Engineer: What is the target, and where does the binder sit?

Analyst: It is a bacteriohemerythrin from Desulfocapsaceae, a member of a family of oxygen-binding iron proteins. The site is a largely helical face that mixes acidic and polar side chains with nonpolar patches.

Engineer: Here is the target sequence: MDLIKWRGSYETGIRSMDTQHQKLIELINKLYKVLREQEPSSSIEGVLLEMTTYADEHLQIEEGLLTTNGYPDLANHIAIHQTYRDRLTALTEESARKSATAAQDTYAFLRQWWMEHIVTEDKKYGEFLKSKGVE

And here is the starting design, an 87-residue minibinder: QRTEEERLFLEIEIFKRWLRNAIKTLRMLIRMLRRVKADPGYDPELVELAEESIRYYIEKIIELKEDIKIKKAELKEVRRRRRRRRA

Folding the sequences together gives this model.
């Protein structure tokens, strides 16, 4: 796996969400770099903490925006977010037990989940939110 | 098209879910802090980051509880106004 480069095709068209998605990708890339450089476990855990707390706040902001604007597929979108939260909690607890592969598994999950979610589920709401006047 | 009552109910349910998630995150952070501090070679910067996050989530939980209380009072008032109009 390599660093993720932001591409126009990832854009939802909602400025705040696209800015936050770029930050999430930046944090995923930072996690890749600390793993590649074999930095201490405390550095890896610090980046994981940054990523997971930023992601949690981002998902809450996104859910709020979709709720306020009456997004028709809101229940499904929230369910997908909750599955992510539950899985990440389990991986984070496993990583804290110093499993040799846990940090790599968490990185692989974060990379795959966020890229898939952004280009599929999050793009769907972009057209809807623009129709409601959200930038 | 949702009524004011339906919108308030949905918002309360969303805030309740956020509150449950914030409490789960706070519990995870407290466990992490204990584990990190128990390591003889712990990184003080990681401890500081975890402590900052814990403070953030404590404040978030307080705010969510208050927001839920306010929304519930609003919903109660909307329901009272509807009953008066029908009487």
């Amino acid at each position: 796996m390599d660093l993720i480069k932001w591409r126009g095709s990832y854009e939802t068209g909602i400025r705040s969400m696209d800015t936050q998605h770029q930050k999430l990708i930046e944090l995923i890339n930072k996690l890749y770099k600390v793993l590649r450089e074999q930095e201490p476990s405390s550095s890896i855990e610090g980046v994981l903490l940054e990523m997971t707390t930023y992601a949690d706040e981002h998902l809450q902001i996104e859910e709020g925006l979709l709720t306020t604007n009456g997004y028709p597929d809101l229940a499904n979108h929230i369910a997908i977010h909750q599955t992510y939260r539950d899985r990440l909690t389990a991986l984070t607890e496993e990583s804290a037990r110093k499993s040799a592969t846990a940090a790599q598994d968490t990185y692989a999950f974060l990379r795959q989940w966020w890229m898939e979610h952004i280009v599929t589920e999050d793009k769907k709401y972009g057209e809807f939110l623009k129709s409601k006047g959200v930038e | 098209q949702r009524t004011e009552e339906e919108r308030l109910f949905l918002e309360i349910e969303i805030f309740k879910r956020w509150l449950r998630n914030a409490i789960k995150t706070l519990r995870m952070l407290i466990r992490m802090l204990r584990r990190v501090k128990a390591d003889p070679g712990y990184d003080p910067e990681l401890v500081e980051l975890a402590e900052e996050s814990i403070r953030y989530y404590i404040e978030k939980i307080i705010e969510l509880k208050e927001d839920i209380k306010i929304k519930k009072a609003e919903l109660k008032e909307v329901r009272r106004r509807r009953r008066r109009r029908r009487a």

Analyst: The binder lays two helices against that face. Every structure and binding change we discuss is computed, and none is measured. Each round is compared with the parent, meaning the best design so far.

Engineer: True or false: Leu46→His would boost the binder's affinity.

Analyst: False; predicted affinity drops sharply. Leu46, on the binder's second helix, rests against target Ser42 and Glu45. Histidine instead hydrogen-bonds to the Ser42 backbone and touches Ser43 and Gly46. That bond apparently cannot make up for losing a nonpolar side chain here.

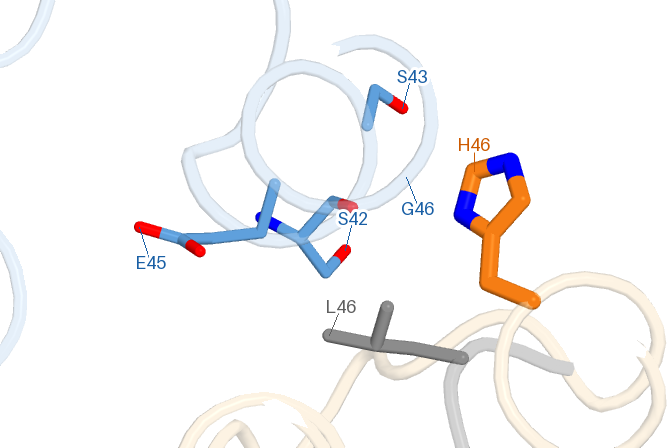
Leu46→His beside target Ser42, Ser43, Glu45 and Gly46, with the old side chain gray, the new one orange and target residues blue. Here and below, any dashes link polar atoms that lie close in one sampled model; the text counts only contacts that most of the models share.

Engineer: Does Ile14→Lys retain, exceed or fall short of the parent's binding?

Analyst: It is predicted to fall far short. Ile14, on the first helix, makes a hydrophobic contact with target Ile78. The variant has no reliable docked arrangement, so its contacts are unknown, but a charge probably suits that greasy spot badly.

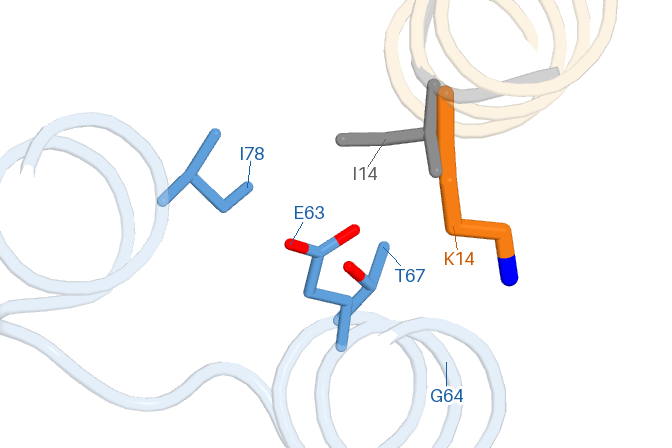
Ile14→Lys laid onto the parent's pose, near target Glu63, Gly64, Thr67 and Ile78.

Engineer: True or false: with Arg35→Met, the binder no longer binds as well as the parent.

Analyst: False; it is expected to bind about as well. Arg35, late in the first helix, forms a salt bridge with target Glu45 and a hydrogen bond to the Ala96 backbone. Methionine gives up both and leans on target Glu93 and Arg97. New contacts elsewhere, including a salt bridge from binder Lys24 to target Asp86, may compensate. The parent stays.

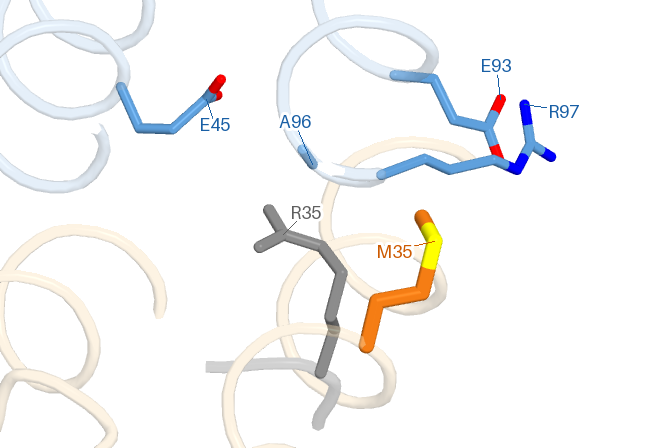
Arg35→Met with target Glu45, Glu93, Ala96 and Arg97.

Engineer: Might Met28→Gly be expected to bind more poorly?

Analyst: No; predicted binding is similar. Met28, on the first helix, lies against target Thr92, while glycine makes no lasting contact. That packing seems to contribute little, but removing it brings no gain, so Met28 stays.

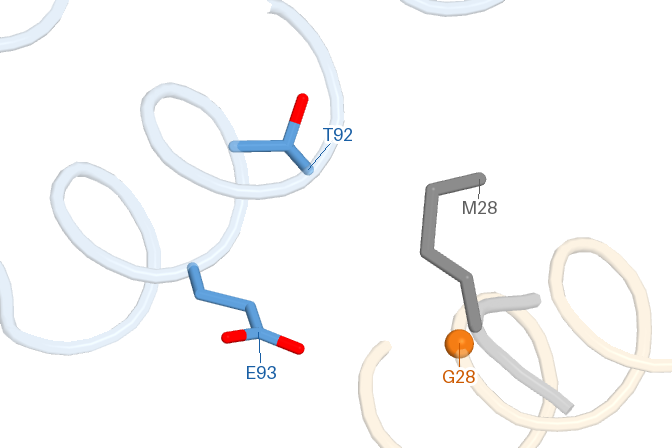
Met28→Gly near target Thr92 and Glu93.

Engineer: Is Leu46→Val worth synthesizing if I want tighter binding?

Analyst: Probably not; modelled binding looks unchanged. Valine touches target Gly46 instead of Ser42 and Glu45. Binder Asp43 also lets go of Ser42, while binder Lys24 and Leu29 reach target Asp86 and Thr53. Set beside histidine, this suggests that nonpolar character matters more here than exact size. The parent keeps leucine.

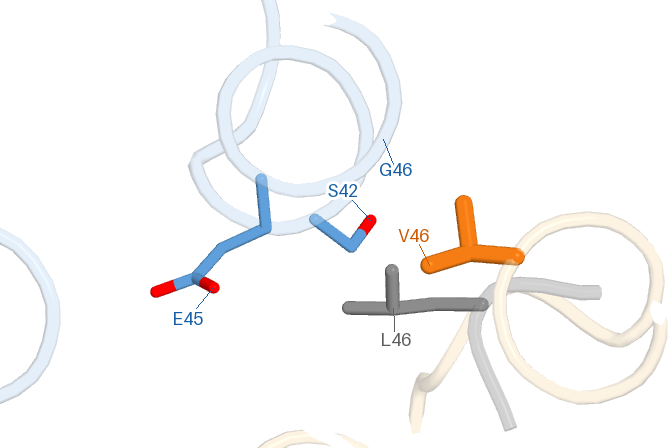
Leu46→Val with target Ser42, Glu45 and Gly46.

Engineer: What is your best estimate: does Arg7→Ile strengthen, weaken or preserve binding?

Analyst: It strengthens it, by this prediction. Arg7, early in the first helix, only grazes target Thr68, whereas isoleucine settles against it. Binder Glu11 now hydrogen-bonds to Thr68 and contacts Thr67, and binder Ile14 reaches target Glu63. A compact nonpolar side chain may fit the threonine better than a long charged one, drawing this end of the helix in. This becomes the parent.

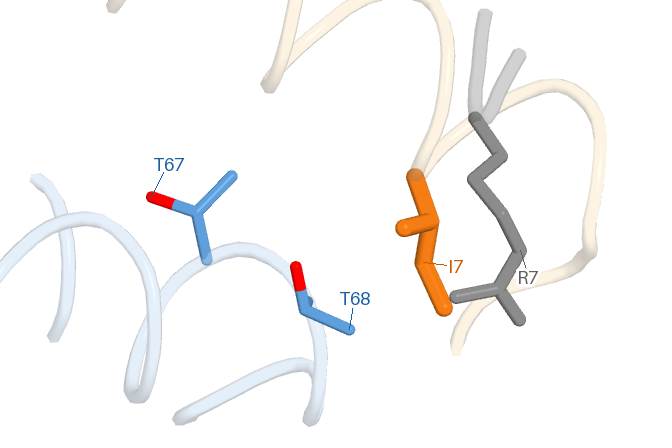
Arg7→Ile beside target Thr67 and Thr68.

Engineer: True or false: Leu10→Phe + Lys24→Phe + Arg31→Met + Ala50→Gln would raise affinity.

Analyst: False; computed affinity goes down. Phe24 and Met31 replace salt bridges to target Asp86 and Glu93 with packing, Phe24 against Arg85 and Thr89, Met31 against Thr92 and Glu93. Phe10 loses leucine's faint contact, and Gln50 rests on target Leu49. The binder shifts, and its Ile7 and Glu11 leave the Thr67–Thr68 patch. Either the lost charge pairs or the shift could be responsible.

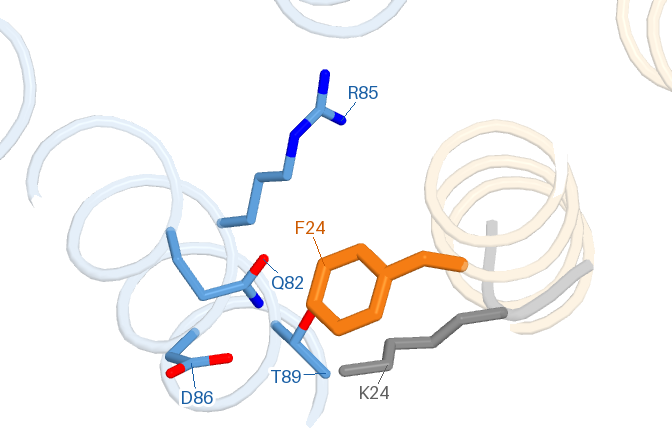
Lys24→Phe with target Gln82, Arg85, Asp86 and Thr89.

Engineer: Does Glu11→Tyr match, exceed or fall short of the parent?

Analyst: It falls short in the prediction. Like glutamate, tyrosine touches target Thr67 and hydrogen-bonds to Thr68, so its own contacts don't explain the loss. Binder Leu29 gains target Leu49, but binder Ile7 loses Thr68 and Met28 loses Thr92. The bulky ring may disturb how the helix sits.

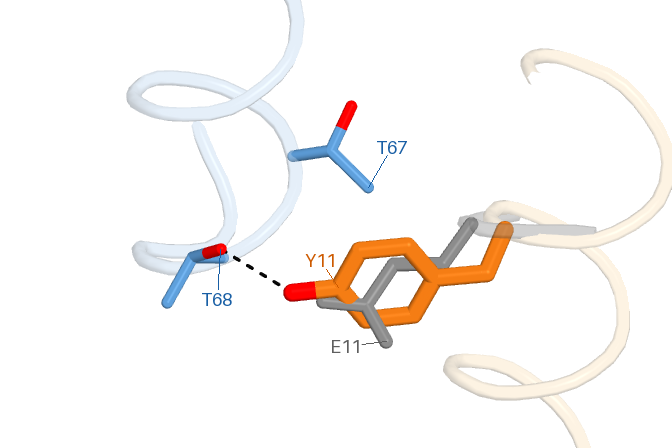
Glu11→Tyr beside target Thr67 and Thr68.

Engineer: True or false: with Leu64→Ile, the binder holds the target less well.

Analyst: False; it should hold about as well, by this prediction. Neither side chain at this second-helix position engages the target. Binder Tyr56 picks up a contact with target Thr53, to no clear benefit, and the parent is unchanged.

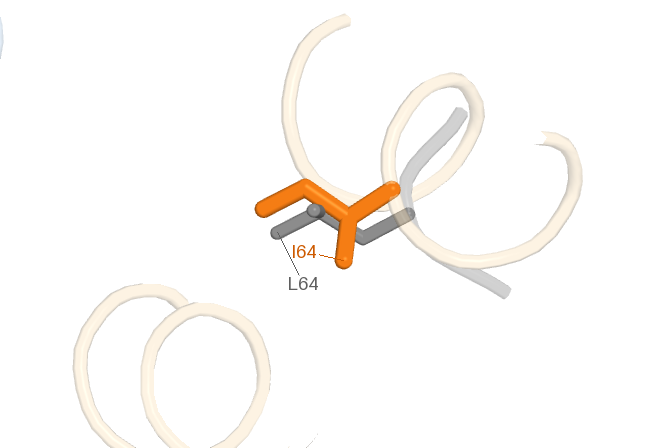
Leu64→Ile, with no target residue close enough to draw.

Engineer: Would you expect poorer binding from Ile7→Tyr + Asn21→Gln + Asp43→His + Leu49→Met?

Analyst: Yes, much poorer binding is expected. Tyr7 only brushes the target around Thr68, and binder Glu11 loses its hold there. His43, in the binder's loop, still touches target Ser42 but lacks aspartate's hydrogen bond. Gln21 keeps asparagine's contacts with target Gln82 and Arg85, and Met49 keeps leucine's with target Gly46 and Leu49. That points toward positions 7 and 43, though neither is isolated.

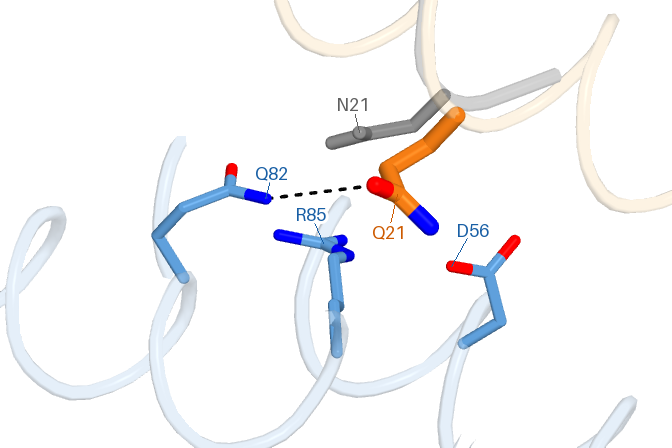
Asn21→Gln with target Asp56, Gln82 and Arg85.

Engineer: Is Trp18→His + Thr25→Ile + Tyr42→Arg + Leu49→Gln worth making for tighter binding?

Analyst: Yes, likely worth it; predicted binding improves. His18 covers less surface than tryptophan but keeps the contact with target Gln60 and the hydrogen bond to Glu63. Ile25 reaches target Asp56, which threonine did not. Gln49 retains leucine's packing and adds a hydrogen bond to the target's Gly46 backbone, which has no side chain to shield it. Position 42 stays off the interface.

Binder Ile14, Leu29 and Tyr57 also gain contacts with target Thr67, Leu49 and Thr53, respectively. The fit seems closer overall, but no single swap can take the credit. All four pass into the new parent.

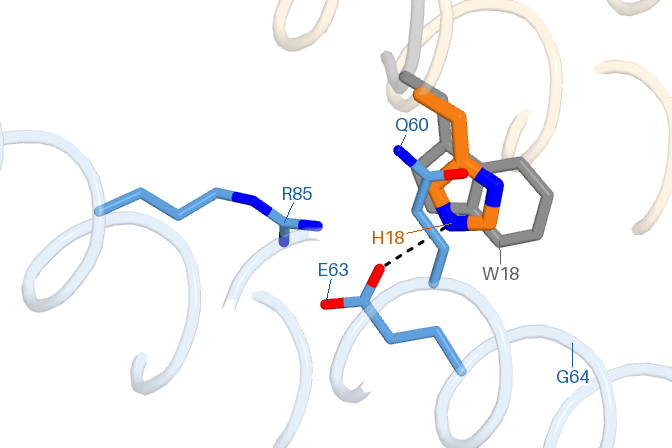
Trp18→His with target Gln60, Glu63, Gly64 and Arg85.

Engineer: By your best estimate, does Glu66→Gly strengthen, weaken or preserve binding?

Analyst: It preserves it, by this computed estimate. Position 66, on the second helix, has no steady contact with the target in either form. Glycine can destabilize a helix, but no cost shows here. The parent keeps glutamate.

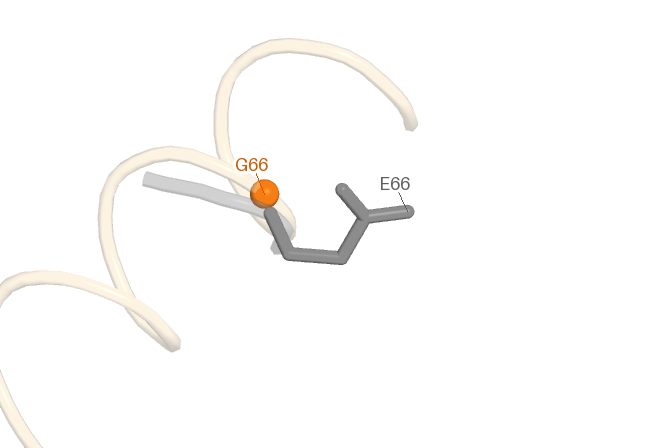
Glu66→Gly, with no target residue close enough to draw.

Engineer: True or false: Arg2→Phe + Leu10→Asn + Ile14→Pro + Met28→Ile would increase affinity.

Analyst: False; modelled affinity falls steeply. Phe2 loses arginine's hydrogen bonds to the backbone of target Gly70 and Tyr71, and Asn10 loses a faint touch on Thr67. Pro14 gives up isoleucine's packing against Glu63, Thr67 and Ile78. The binder shifts, with Ile28 meeting target Leu88, Thr89 and Thr92 while binder Ile7 and Glu11 detach. Proline disrupts helices, making it a plausible cause, though it is not tested alone.

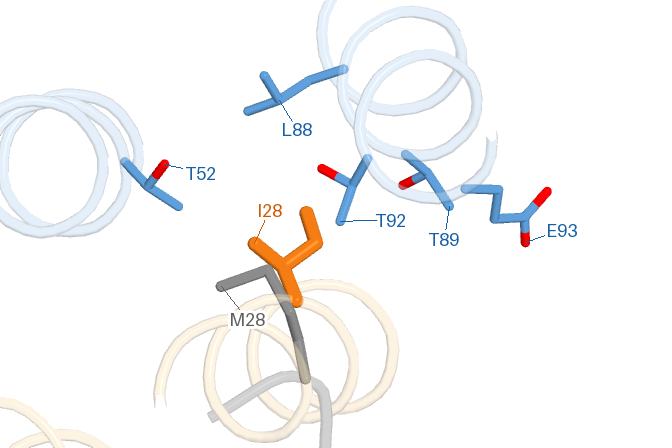
Met28→Ile with target Thr52, Leu88, Thr89, Thr92 and Glu93.

Engineer: Does Glu11→Pro + Ile25→Ser + Leu46→Arg + Lys60→Glu retain, exceed or fall short of the parent's binding?

Analyst: It falls far short, as predicted binding goes, and no dependable pose emerges. In the parent, these positions hold target Thr67 and Thr68, Asp56, Ser42 and Glu45, and Glu57. Proline may distort the first helix, serine offers less packing, and arginine brings charge to a position that seems to prefer nonpolar residues. Glu60 would turn the salt bridge with target Glu57 into repulsion. Their effects cannot be separated.

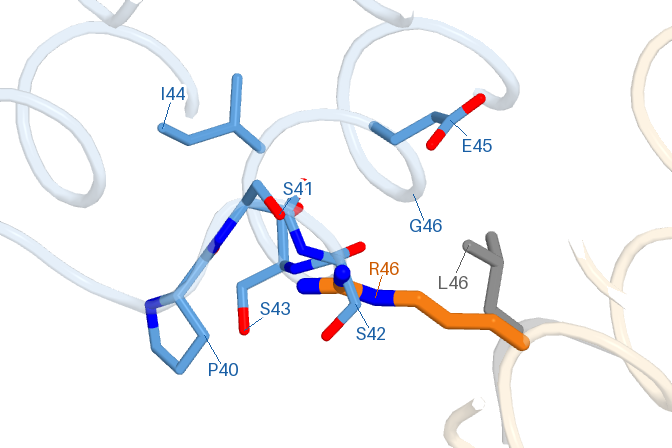
Leu46→Arg laid onto the parent's pose, near target residues Pro40 through Gly46.

Engineer: True or false: with His18→Tyr + Arg35→Asn + Leu46→Asn + Tyr57→Thr, the binder no longer matches the parent.

Analyst: True; it is predicted to bind far less well. Tyr18 keeps histidine's contacts with target Gln60 and Glu63. But Asn35 loses the Glu45 salt bridge, Asn46 only skims Ser42 and Ser43, and Thr57 loses tyrosine's packing on Thr53 and hydrogen bond to Asp56. Binder Arg2 and Ile7 also come away. Shortening several contacting side chains probably costs more than the new contacts elsewhere return.

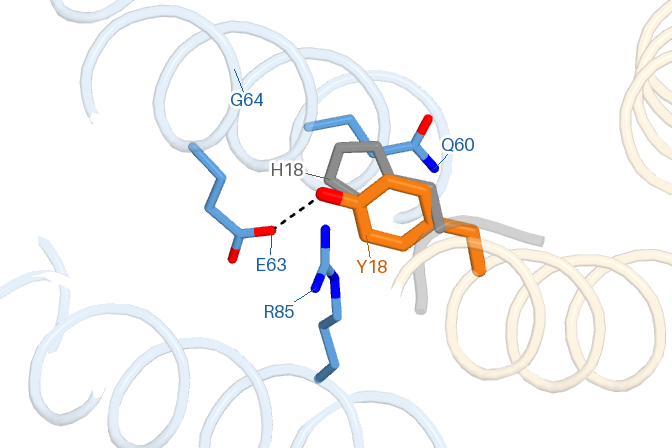
His18→Tyr with target Gln60, Glu63, Gly64 and Arg85.

Engineer: Might Glu11→Ser + His18→Phe + Leu29→Lys + Leu46→Ile bind more poorly?

Analyst: Yes, poorer binding is expected. Ser11 no longer reaches target Thr67 or Thr68, and Phe18 still touches Gln60 but cannot hydrogen-bond to Glu63. Lys29 trades packing on target Leu49 for hydrogen bonds to its backbone and to Thr52 and Thr53. Ile46 sits against Ser42 and Gly46. Binder Arg2 and Ile7 detach again, so a looser start to the first helix may explain the decline.

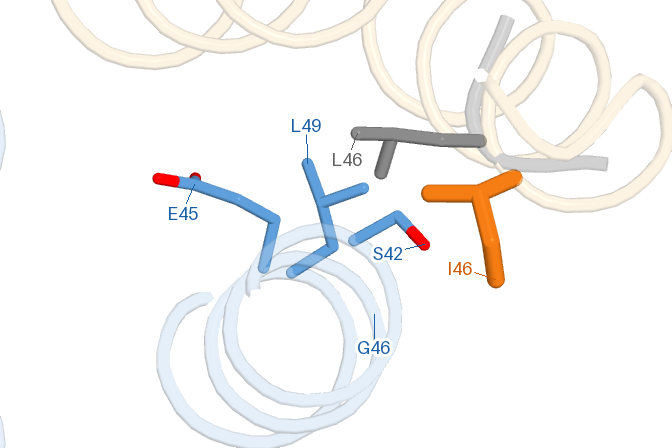
Leu46→Ile with target Ser42, Glu45, Gly46 and Leu49.

Engineer: Which design comes out best overall?

Analyst: The one carrying Arg7→Ile + Trp18→His + Thr25→Ile + Tyr42→Arg + Leu49→Gln. It is predicted to bind better than the start, with a confidently modelled interface. Its sequence is: QRTEEEILFLEIEIFKRHLRNAIKILRMLIRMLRRVKADPGRDPELVEQAEESIRYYIEKIIELKEDIKIKKAELKEVRRRRRRRRA

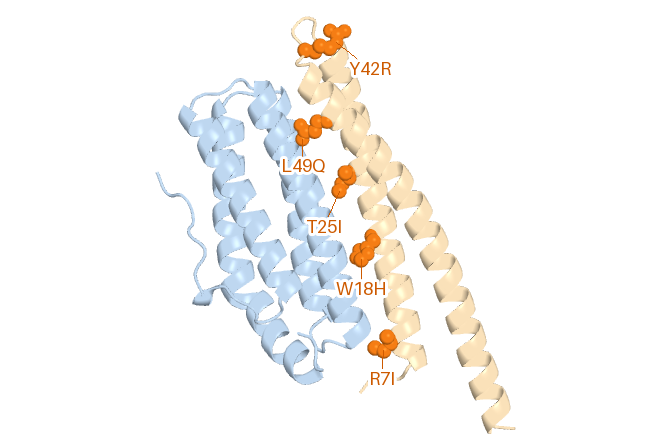
The final complex, with the target pale blue, the binder pale orange and side chains that differ from the start as orange spheres.

Engineer: So what does this target want from a binder?

Analyst: The predictions favor a first helix seated closely on target Thr67, Thr68 and Ile78, through nonpolar Ile7 and Ile14 and hydrogen-bonding Glu11. Binder position 46 favors an aliphatic side chain, with leucine and valine about equal. These have the firmest support, because single swaps test them.

Grouped swaps suggest keeping a hydrogen-bond donor at binder position 18 for target Glu63, along with Ile25, Gln49 and Tyr57. The binder's Lys24, Arg31 and Lys60 complement target Asp86, Glu93 and Glu57, though none is tested alone. Binder positions 28, 35, 64 and 66 each tolerate the single swap tried.

The predictions argue against lysine at 14, tyrosine at 11 and histidine at 46. Less directly, they disfavor other polar residues at 46, proline in the first helix, and changes that lift Ile7 away from target Thr68.